# Fitting a helical minibinder to a MarR family protein

A protein surface that mixes hydrocarbon with charge poses a problem of compromise. Covering nonpolar side chains releases ordered water, but covering a polar group costs energy unless it receives a new partner. The MarR family protein from Alkalibacterium presents such a mixture, mostly on helices, and the binder here is a 66-residue minibinder with three helices of its own. All structures and binding effects are computational predictions, not measurements.

Target sequence: MDRTNLLLNGHYLRKLHDKYIQVVCEKFDMPKIEIDILLFLHYNPTLDTAKDMVKYRFFSKSHISKALDHLQENGYVSTQREENDRRKAHLTIRSEAHPIIEEAINRQEMLKKKLSENFTDYEKKLINELIDKFMLNVQKALEESEESEMK

Starting binder: MSDEKLSSEKKIELFQAIIDKAEKEEKENGGEGLSTKEVIALGAILLSASDSQNLMHFLLTKFGEQ

Here is the predicted structure of the unmutated complex.
Amino acid sequence: MDRTNLLLNGHYLRKLHDKYIQVVCEKFDMPKIEIDILLFLHYNPTLDTAKDMVKYRFFSKSHISKALDHLQENGYVSTQREENDRRKAHLTIRSEAHPIIEEAINRQEMLKKKLSENFTDYEKKLINELIDKFMLNVQKALEESEESEMK
Amino acid sequence: MSDEKLSSEKKIELFQAIIDKAEKEEKENGGEGLSTKEVIALGAILLSASDSQNLMHFLLTKFGEQ
Repeated sequence: MDRTNLLLNGHYLRKLHDKYIQVVCEKFDMPKIEIDILLFLHYNPTLDTAKDMVKYRFFSKSHISKALDHLQENGYVSTQREENDRRKAHLTIRSEAHPIIEEAINRQEMLKKKLSENFTDYEKKLINELIDKFMLNVQKALEESEESEMK
Repeated sequence: MSDEKLSSEKKIELFQAIIDKAEKEEKENGGEGLSTKEVIALGAILLSASDSQNLMHFLLTKFGEQ
């Protein structure tokens, strides 16, 4: 795959994902950034601060604060500040957000089924095994790099 | 279950580390090789086939931020 096709295919996949999530945005009258925040917290329960969201550059820093305020105002997310650092707030999904998250998960599952509809069960299993092996090699390489830097 | 499986949260952490190294090299080496956006696009194309909805969501939303 040449580099022009790489960016074009990435763009098509992103637009397709946006289209599937837009159904959730319309159903619940919410902007996409709020749905994305809820999905992030749902999938990553140990990454539960605004700082974690900024660190992973999952969302624009300028829009995260406004989206979190709106989610809190509507009762979808609660915050608990640490006694020793009031600027560090841990975010918890409230049960009122569950229908939104369930619909978003369903839409993502529909997309995933569409993208893999002609894959055999063997091919799906193989892809996941290869991804797991690749990610384990990434972990090992990063650990070896850190050891070399300490020397 | 294999001891070799990683949680989806760990996969995101590791792929973010790849992205961070690509950004550093892009700044230091003048863009020889894949750009940061191309690294994310490659991840999105290859890893969206995984079972992980978290990984698909992460990579596709990350790509749109670039």

Each trial edits the incumbent, the best design so far, and is compared with it. Edits always refer to the binder, and the target's residues are identified as such.

## Helix 1 and the neighbouring contacts

Trial 1 combines S8T, L14M and F63H, and predicted binding is reduced. In the starting design, binder L14 rests against target M135, V138 and Q139, binder F63 covers target L7, G10 and H11, and binder S8 only grazes target Y43. Histidine is more polar than phenylalanine and methionine more flexible than leucine, so either might loosen a nonpolar contact. The variant cannot be placed reliably on the target, leaving this untested.

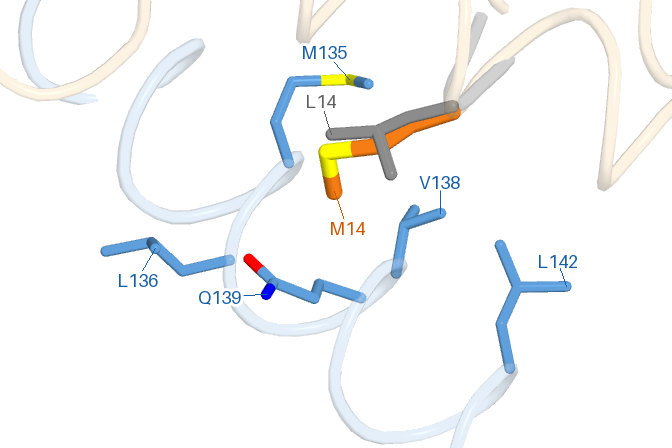
L14M beside target M135, V138 and Q139, with the old side chain gray, the new one orange and target residues blue. In every panel, a dashed line is a polar contact in that particular model; only those that persist from model to model count as bonds in the text.

Trial 2 introduces L6W, L34A and K62M; predicted affinity is much lower. Binder L6, in the loop before helix 1, lies on target M135 and L136, where tryptophan may be too large. Methionine cannot reproduce the hydrogen bonds from binder K62 to the backbone of target Y56 and R57, and alanine shortens a residue that brushes target R3. No dependable model of the complex emerges.

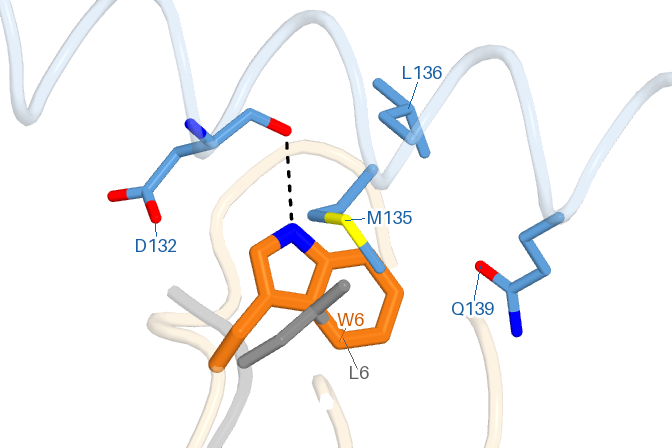
L6W near target D132, M135, L136 and Q139.

In trial 3, K11M, K37F and I45Y are predicted to be strongly deleterious. Methionine gives up the charge that pairs binder K11 with target D132. The other edits put rings into helix 2, where binder K37 meets target L7 and binder I45 meets target L6, N9 and L13. Lost charge pairing and crowding are both plausible, but the binding mode is too uncertain to distinguish them.

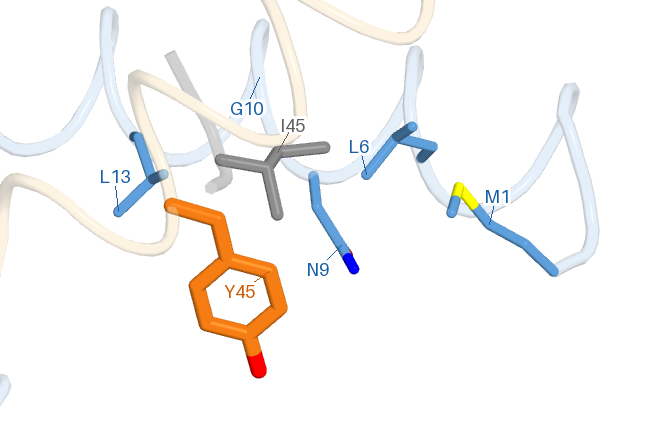
I45Y among target L6, N9, G10 and L13.

Trial 4 makes L6F, S52T and F63H, and predicted binding is greatly reduced. It enlarges the side chain on target M135 and L136, branches one at the fringe of target K112, and puts a polar ring over target L7, G10 and H11. Again there is no trustworthy placement. Histidine 63 has appeared in two unfavourable variants, though never alone.

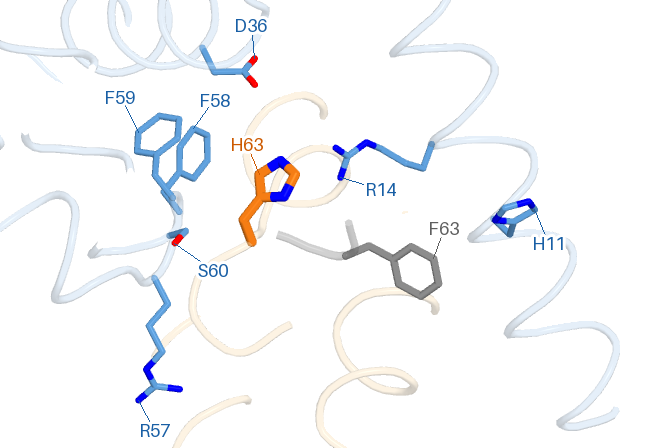
F63H with target H11, R14, R57 and F58, the variant overlaid on the earlier design's pose.

With L6Q, L14Q and L47R, trial 5 has lower predicted affinity. The three leucines contact a largely nonpolar stretch of the target that includes I131, M135, L136 and V138. Amides and a charged guanidinium are costly to strip of water, which probably makes them poor substitutes here, although the new contacts cannot be established.

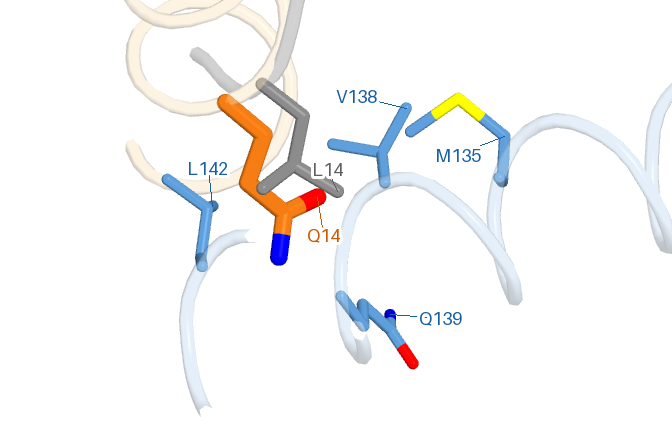
L14Q facing target M135, V138, Q139 and L142.

Trial 6 brings together L6G, L14D and I19V, which are predicted to be deleterious. Glycine removes the side chain that covers target M135 and L136, and aspartate places a charge where leucine meets target V138. Binder I19 has no consistent target partner. Loss of nonpolar contact is a reasonable inference, but the variant's position is unresolved. The starting design remains the incumbent.

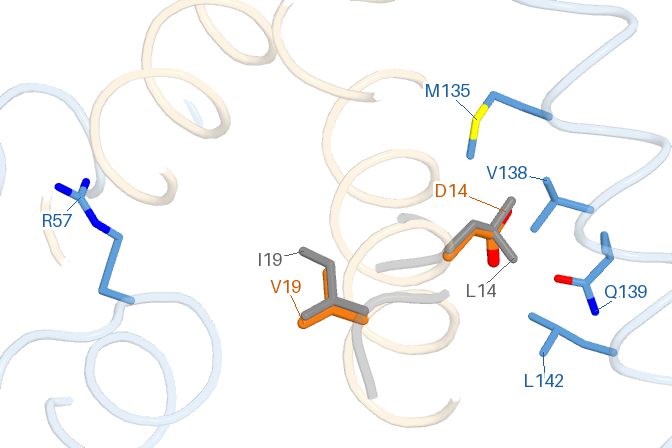
L14D and I19V, shown with target R57, M135, V138 and Q139.

## Around target Y43, K112 and I131

Trial 7 makes E9Q, A49L and Q53L, and predicted binding is improved. Binder Q53 hydrogen-bonds to target Y43, Q108 and E109. Leucine gives up those bonds but stays against the same residues and also reaches target K112. Polar side chains have nonpolar rings and stems, which leucine can cover.

At binder position 49, alanine's contact with target I127 gives way to leucine's with target F119. Binder Q9 keeps a hydrogen bond to target T46 and touches target L47. Added nonpolar contact may explain the gain, but no edit is isolated. All three are carried forward.

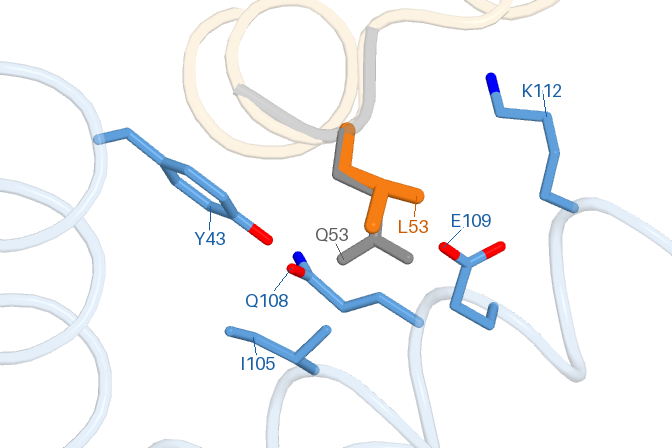
Q53L among target Y43, Q108, E109 and K112.

Q9S, alone in trial 8, is predicted to be neutral. Glutamine lies against target N44 and L47 and bonds to target T46, whereas the shorter serine bonds to target N44. This edge of the interface seems to accept either polar arrangement. The incumbent keeps Q9.

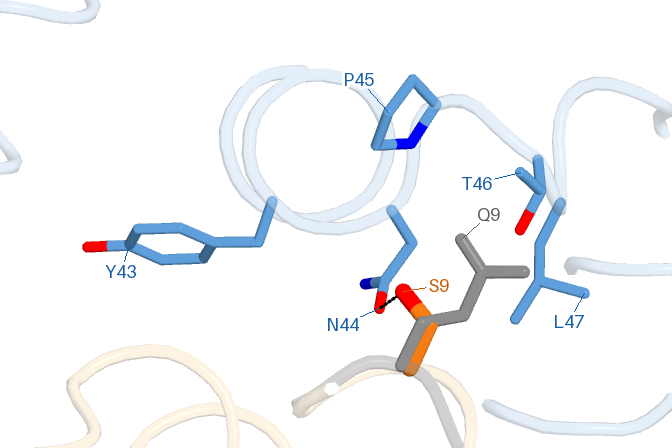
Q9S beside the target loop containing N44, P45, T46 and L47.

Trial 9 tests L47M alone, and predicted affinity is higher. Like leucine, methionine touches target I131, and its backbone now hydrogen-bonds to target K112. Elsewhere, binder L46 reaches target I131, binder F15 target M135, and binder K37 target L7, while binder M56 leaves target Q108. The flexible, unbranched side chain may let helix 2 settle more closely. M47 joins the incumbent.

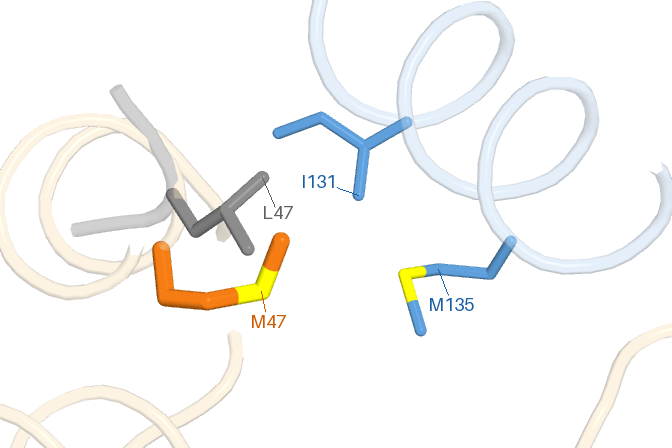
L47M next to target I131 and M135.

## Helix 3 and the target around R14 and F58

In trial 10, L6F, L60V and T61V leave predicted binding unchanged. Binder F6 retains target M135 and L136 and adds Q139. Binder V60 keeps leucine's partners, target L13, R14 and H17. Binder V61 extends threonine's contact with target F59 to target D36 and F58, and its backbone bonds to target R14. More contact need not mean a better design, and the incumbent stays. Phenylalanine 6 is tolerated here, so it is not a sufficient explanation for trial 4.

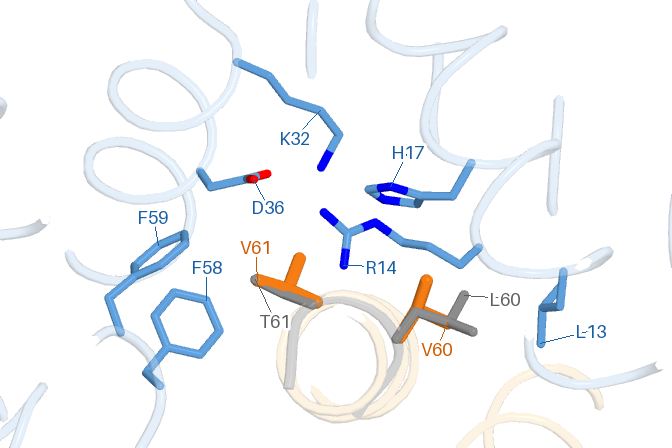
T61V and L60V with target L13, R14, H17, D36 and F59.

Trial 11 combines L14A, K62E and F63W; predicted affinity falls sharply. Alanine only skims target M135 and Q139, which leucine covers. Glutamate loses lysine's hydrogen bond to the backbone of target Y56 and sits near the like charge of target D18. Tryptophan leaves phenylalanine's site at target G10, H11 and R14 for target R57 and F58. Lost contact, repulsion and displacement could all contribute.

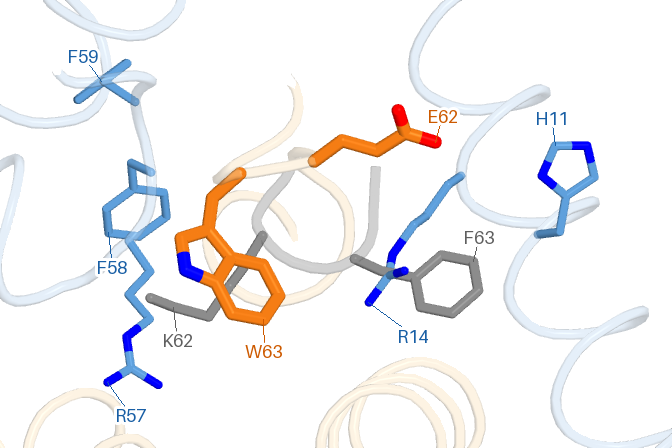
F63W and K62E near target H11, R14, R57 and F58, the old binder overlaid on the new pose.

Q16M, I45V and L53P, in trial 12, are predicted to be highly deleterious. Of leucine's partners, target Y43, Q108, E109 and K112, proline retains only Y43. It also lacks a backbone NH and restricts the backbone, which may disturb the start of helix 3. The other changes look milder: binder M16 adds target R57 to Y56, and binder V45 trades target G10 for L13. Proline is the likeliest cause, though not an isolated one.

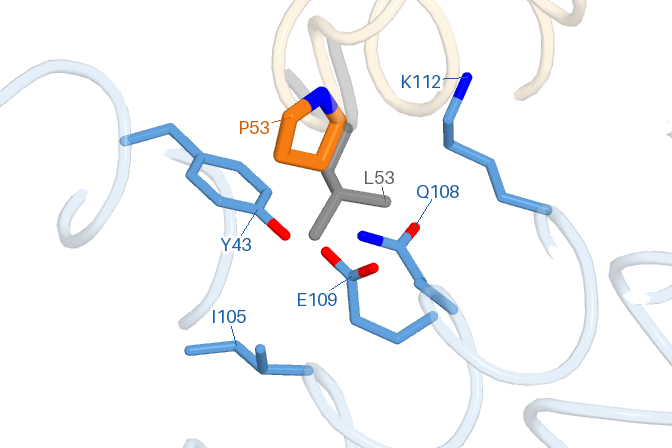
L53P with target Y43, Q108, E109 and K112.

Trial 13 makes only F63E, and predicted binding is reduced. Phenylalanine lies over target G10, H11 and R14, while glutamate leaves that patch and scarcely reaches target R57 and F58. Binder L34 and K37 also lose their contacts with target R3 and L7. Glycine has no side chain, so target G10 offers a flat spot that may suit a ring, and here glutamate gains nothing in exchange.

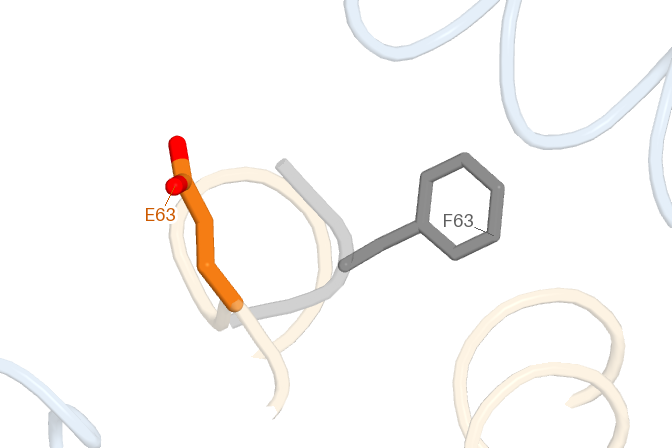
F63E, with the old binder overlaid on the new pose and no target residue near enough to draw.

## Helix 2 and its flanking helices

Trial 14 introduces I12V, L46I and T61V, which are predicted to be beneficial. Binder V12 preserves the contact with target Y56. Binder V61 replaces threonine's hydroxyl with a methyl and touches target R57 as well as F59. Binder I46 largely withdraws from target I131 and F134, while binder M47 gains F134 and binder Q9 gains a bond to the backbone of target T46.

These shifts suggest a subtle repacking but do not clearly explain the gain. T61V was also part of the neutral trial 10, so it cannot simply take the credit. All three edits enter the incumbent.

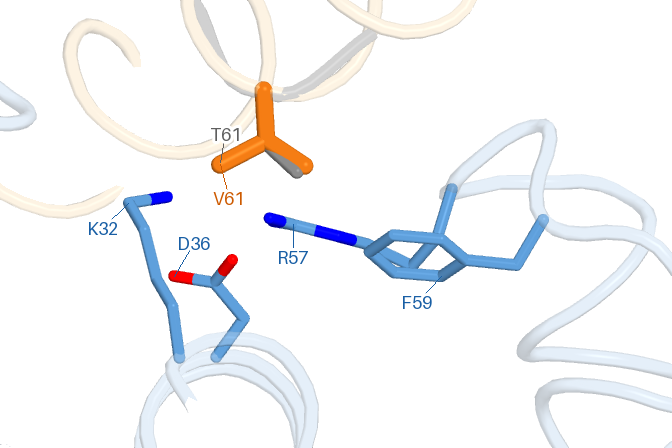
T61V beside target K32, D36, R57 and F59.

For trial 15, with K11W, E38Y and E65W, predicted affinity is lower. Each ring finds a surface: binder W11 on target M135 and L136, binder Y38 on target R3, L6 and L7, and binder W65 on target F58 and F59. However, the salt bridges from binder K11 to target D132 and from binder E38 to target R3 disappear. Aromatic bulk apparently does not repay their loss.

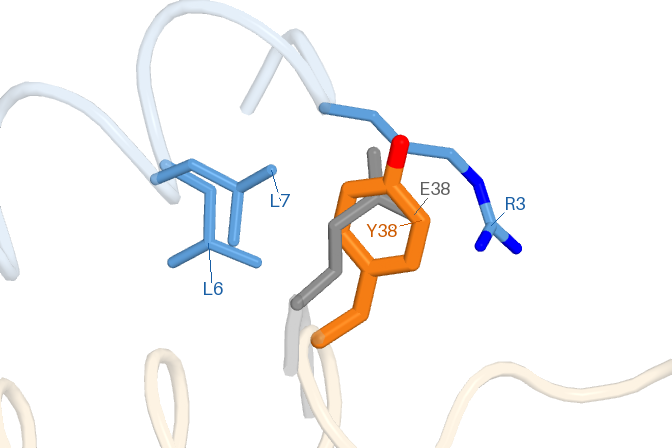
E38Y against target R3, L6 and L7.

Trial 16 combines L60V, F63E and E65Q, with no appreciable change in predicted binding. Binder V60 and Q65 keep their predecessors' partners. Unlike in trial 13, binder E63 stays at target G10 and forms a salt bridge with target R14, perhaps offsetting the lost contact with target L7 and H11. The same edit can therefore fare differently among different neighbours. The incumbent retains F63.

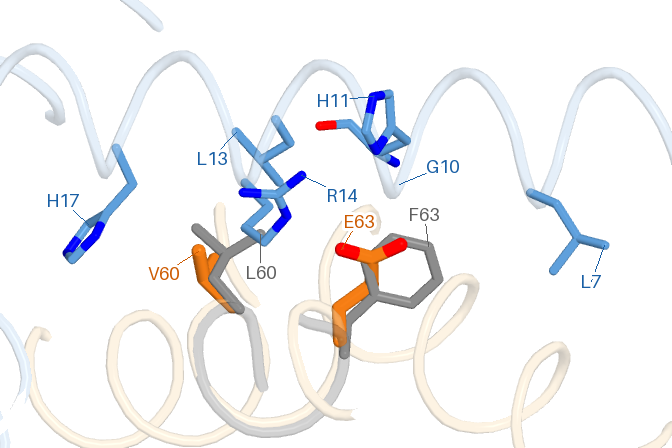
F63E and L60V near target G10, H11, L13, R14 and H17.

E38Y, I45W and L49M make up trial 17 and are predicted to be deleterious. Tyrosine again forfeits the salt bridge to target R3, and this time also the contact with target L7. Tryptophan shifts from target G10 toward M1 while keeping N9, suggesting that it does not fit isoleucine's space. Methionine only grazes target F119, which leucine contacts firmly. Any of these could matter.

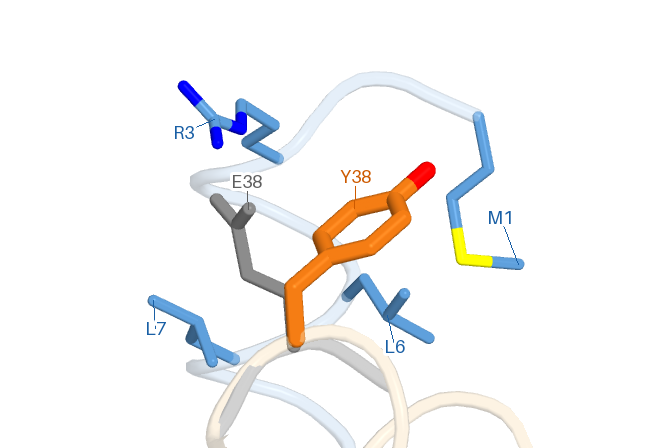
E38Y with target M1, R3, L6 and L7.

Trial 18 makes G31Q, E32D and M47Y, and the set is predicted to be neutral. The loop edits add little: binder Q31 brushes target R3, and position 32 still has no regular partner. Tyrosine keeps target I131, exchanges F134 for M135, and bonds through its backbone to target K112. Position 47 seems to have room for a ring, but the incumbent stands.

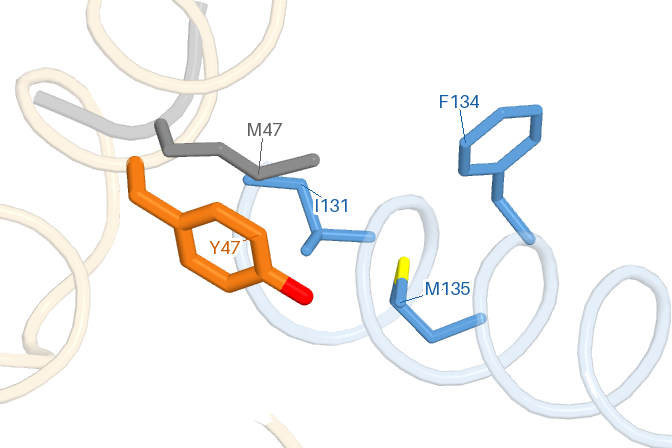
M47Y beside target I131, F134 and M135.

## The whole interface

The best design is that of trial 14, carrying E9Q, I12V, L46I, L47M, A49L, Q53L and T61V. Its predicted binding is greatly improved over the start, and its interface is modelled with confidence.

Final binder: MSDEKLSSQKKVELFQAIIDKAEKEEKENGGEGLSTKEVIALGAIIMSLSDSLNLMHFLLVKFGEQ

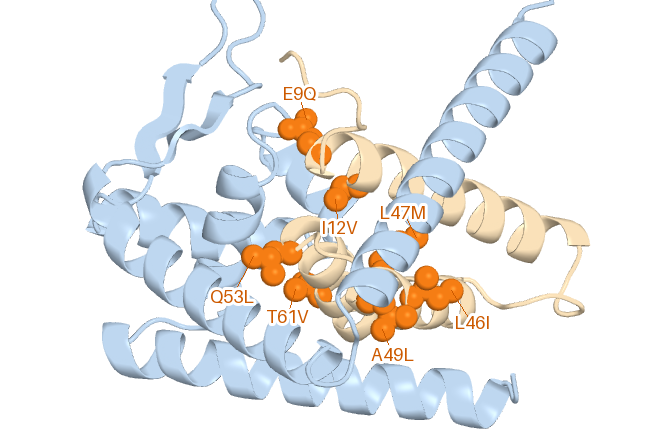
The final complex, with the target pale blue, the binder pale orange and side chains that differ from the start as orange spheres.

The predictions favour nonpolar side chains along the target stretch from I131 to Q139, supplied by binder L6, L14, F15, I18 and M47. Methionine 47 is the only edit predicted to help on its own. Binder L49 reaches target F119, and L53 covers target Y43 and the stems of Q108, E109 and K112. Binder V12 meets target Y56, and V61 meets target R57 and F59. Over target G10, the models favour isoleucine at 45 and phenylalanine at 63, with glutamate 63 tolerated in a variant where it pairs with target R14.

The predictions also favour keeping the charge pairs from binder K11 to target D132 and from binder E38 to target R3, while position 9 accepts either glutamine or serine. They argue against small or polar replacements for the leucines at 6 and 14, large rings at 38 and 45, proline at 53, and an acid at 62 near target D18. These cautions come from combined edits, so each is less certain than a result from a single substitution.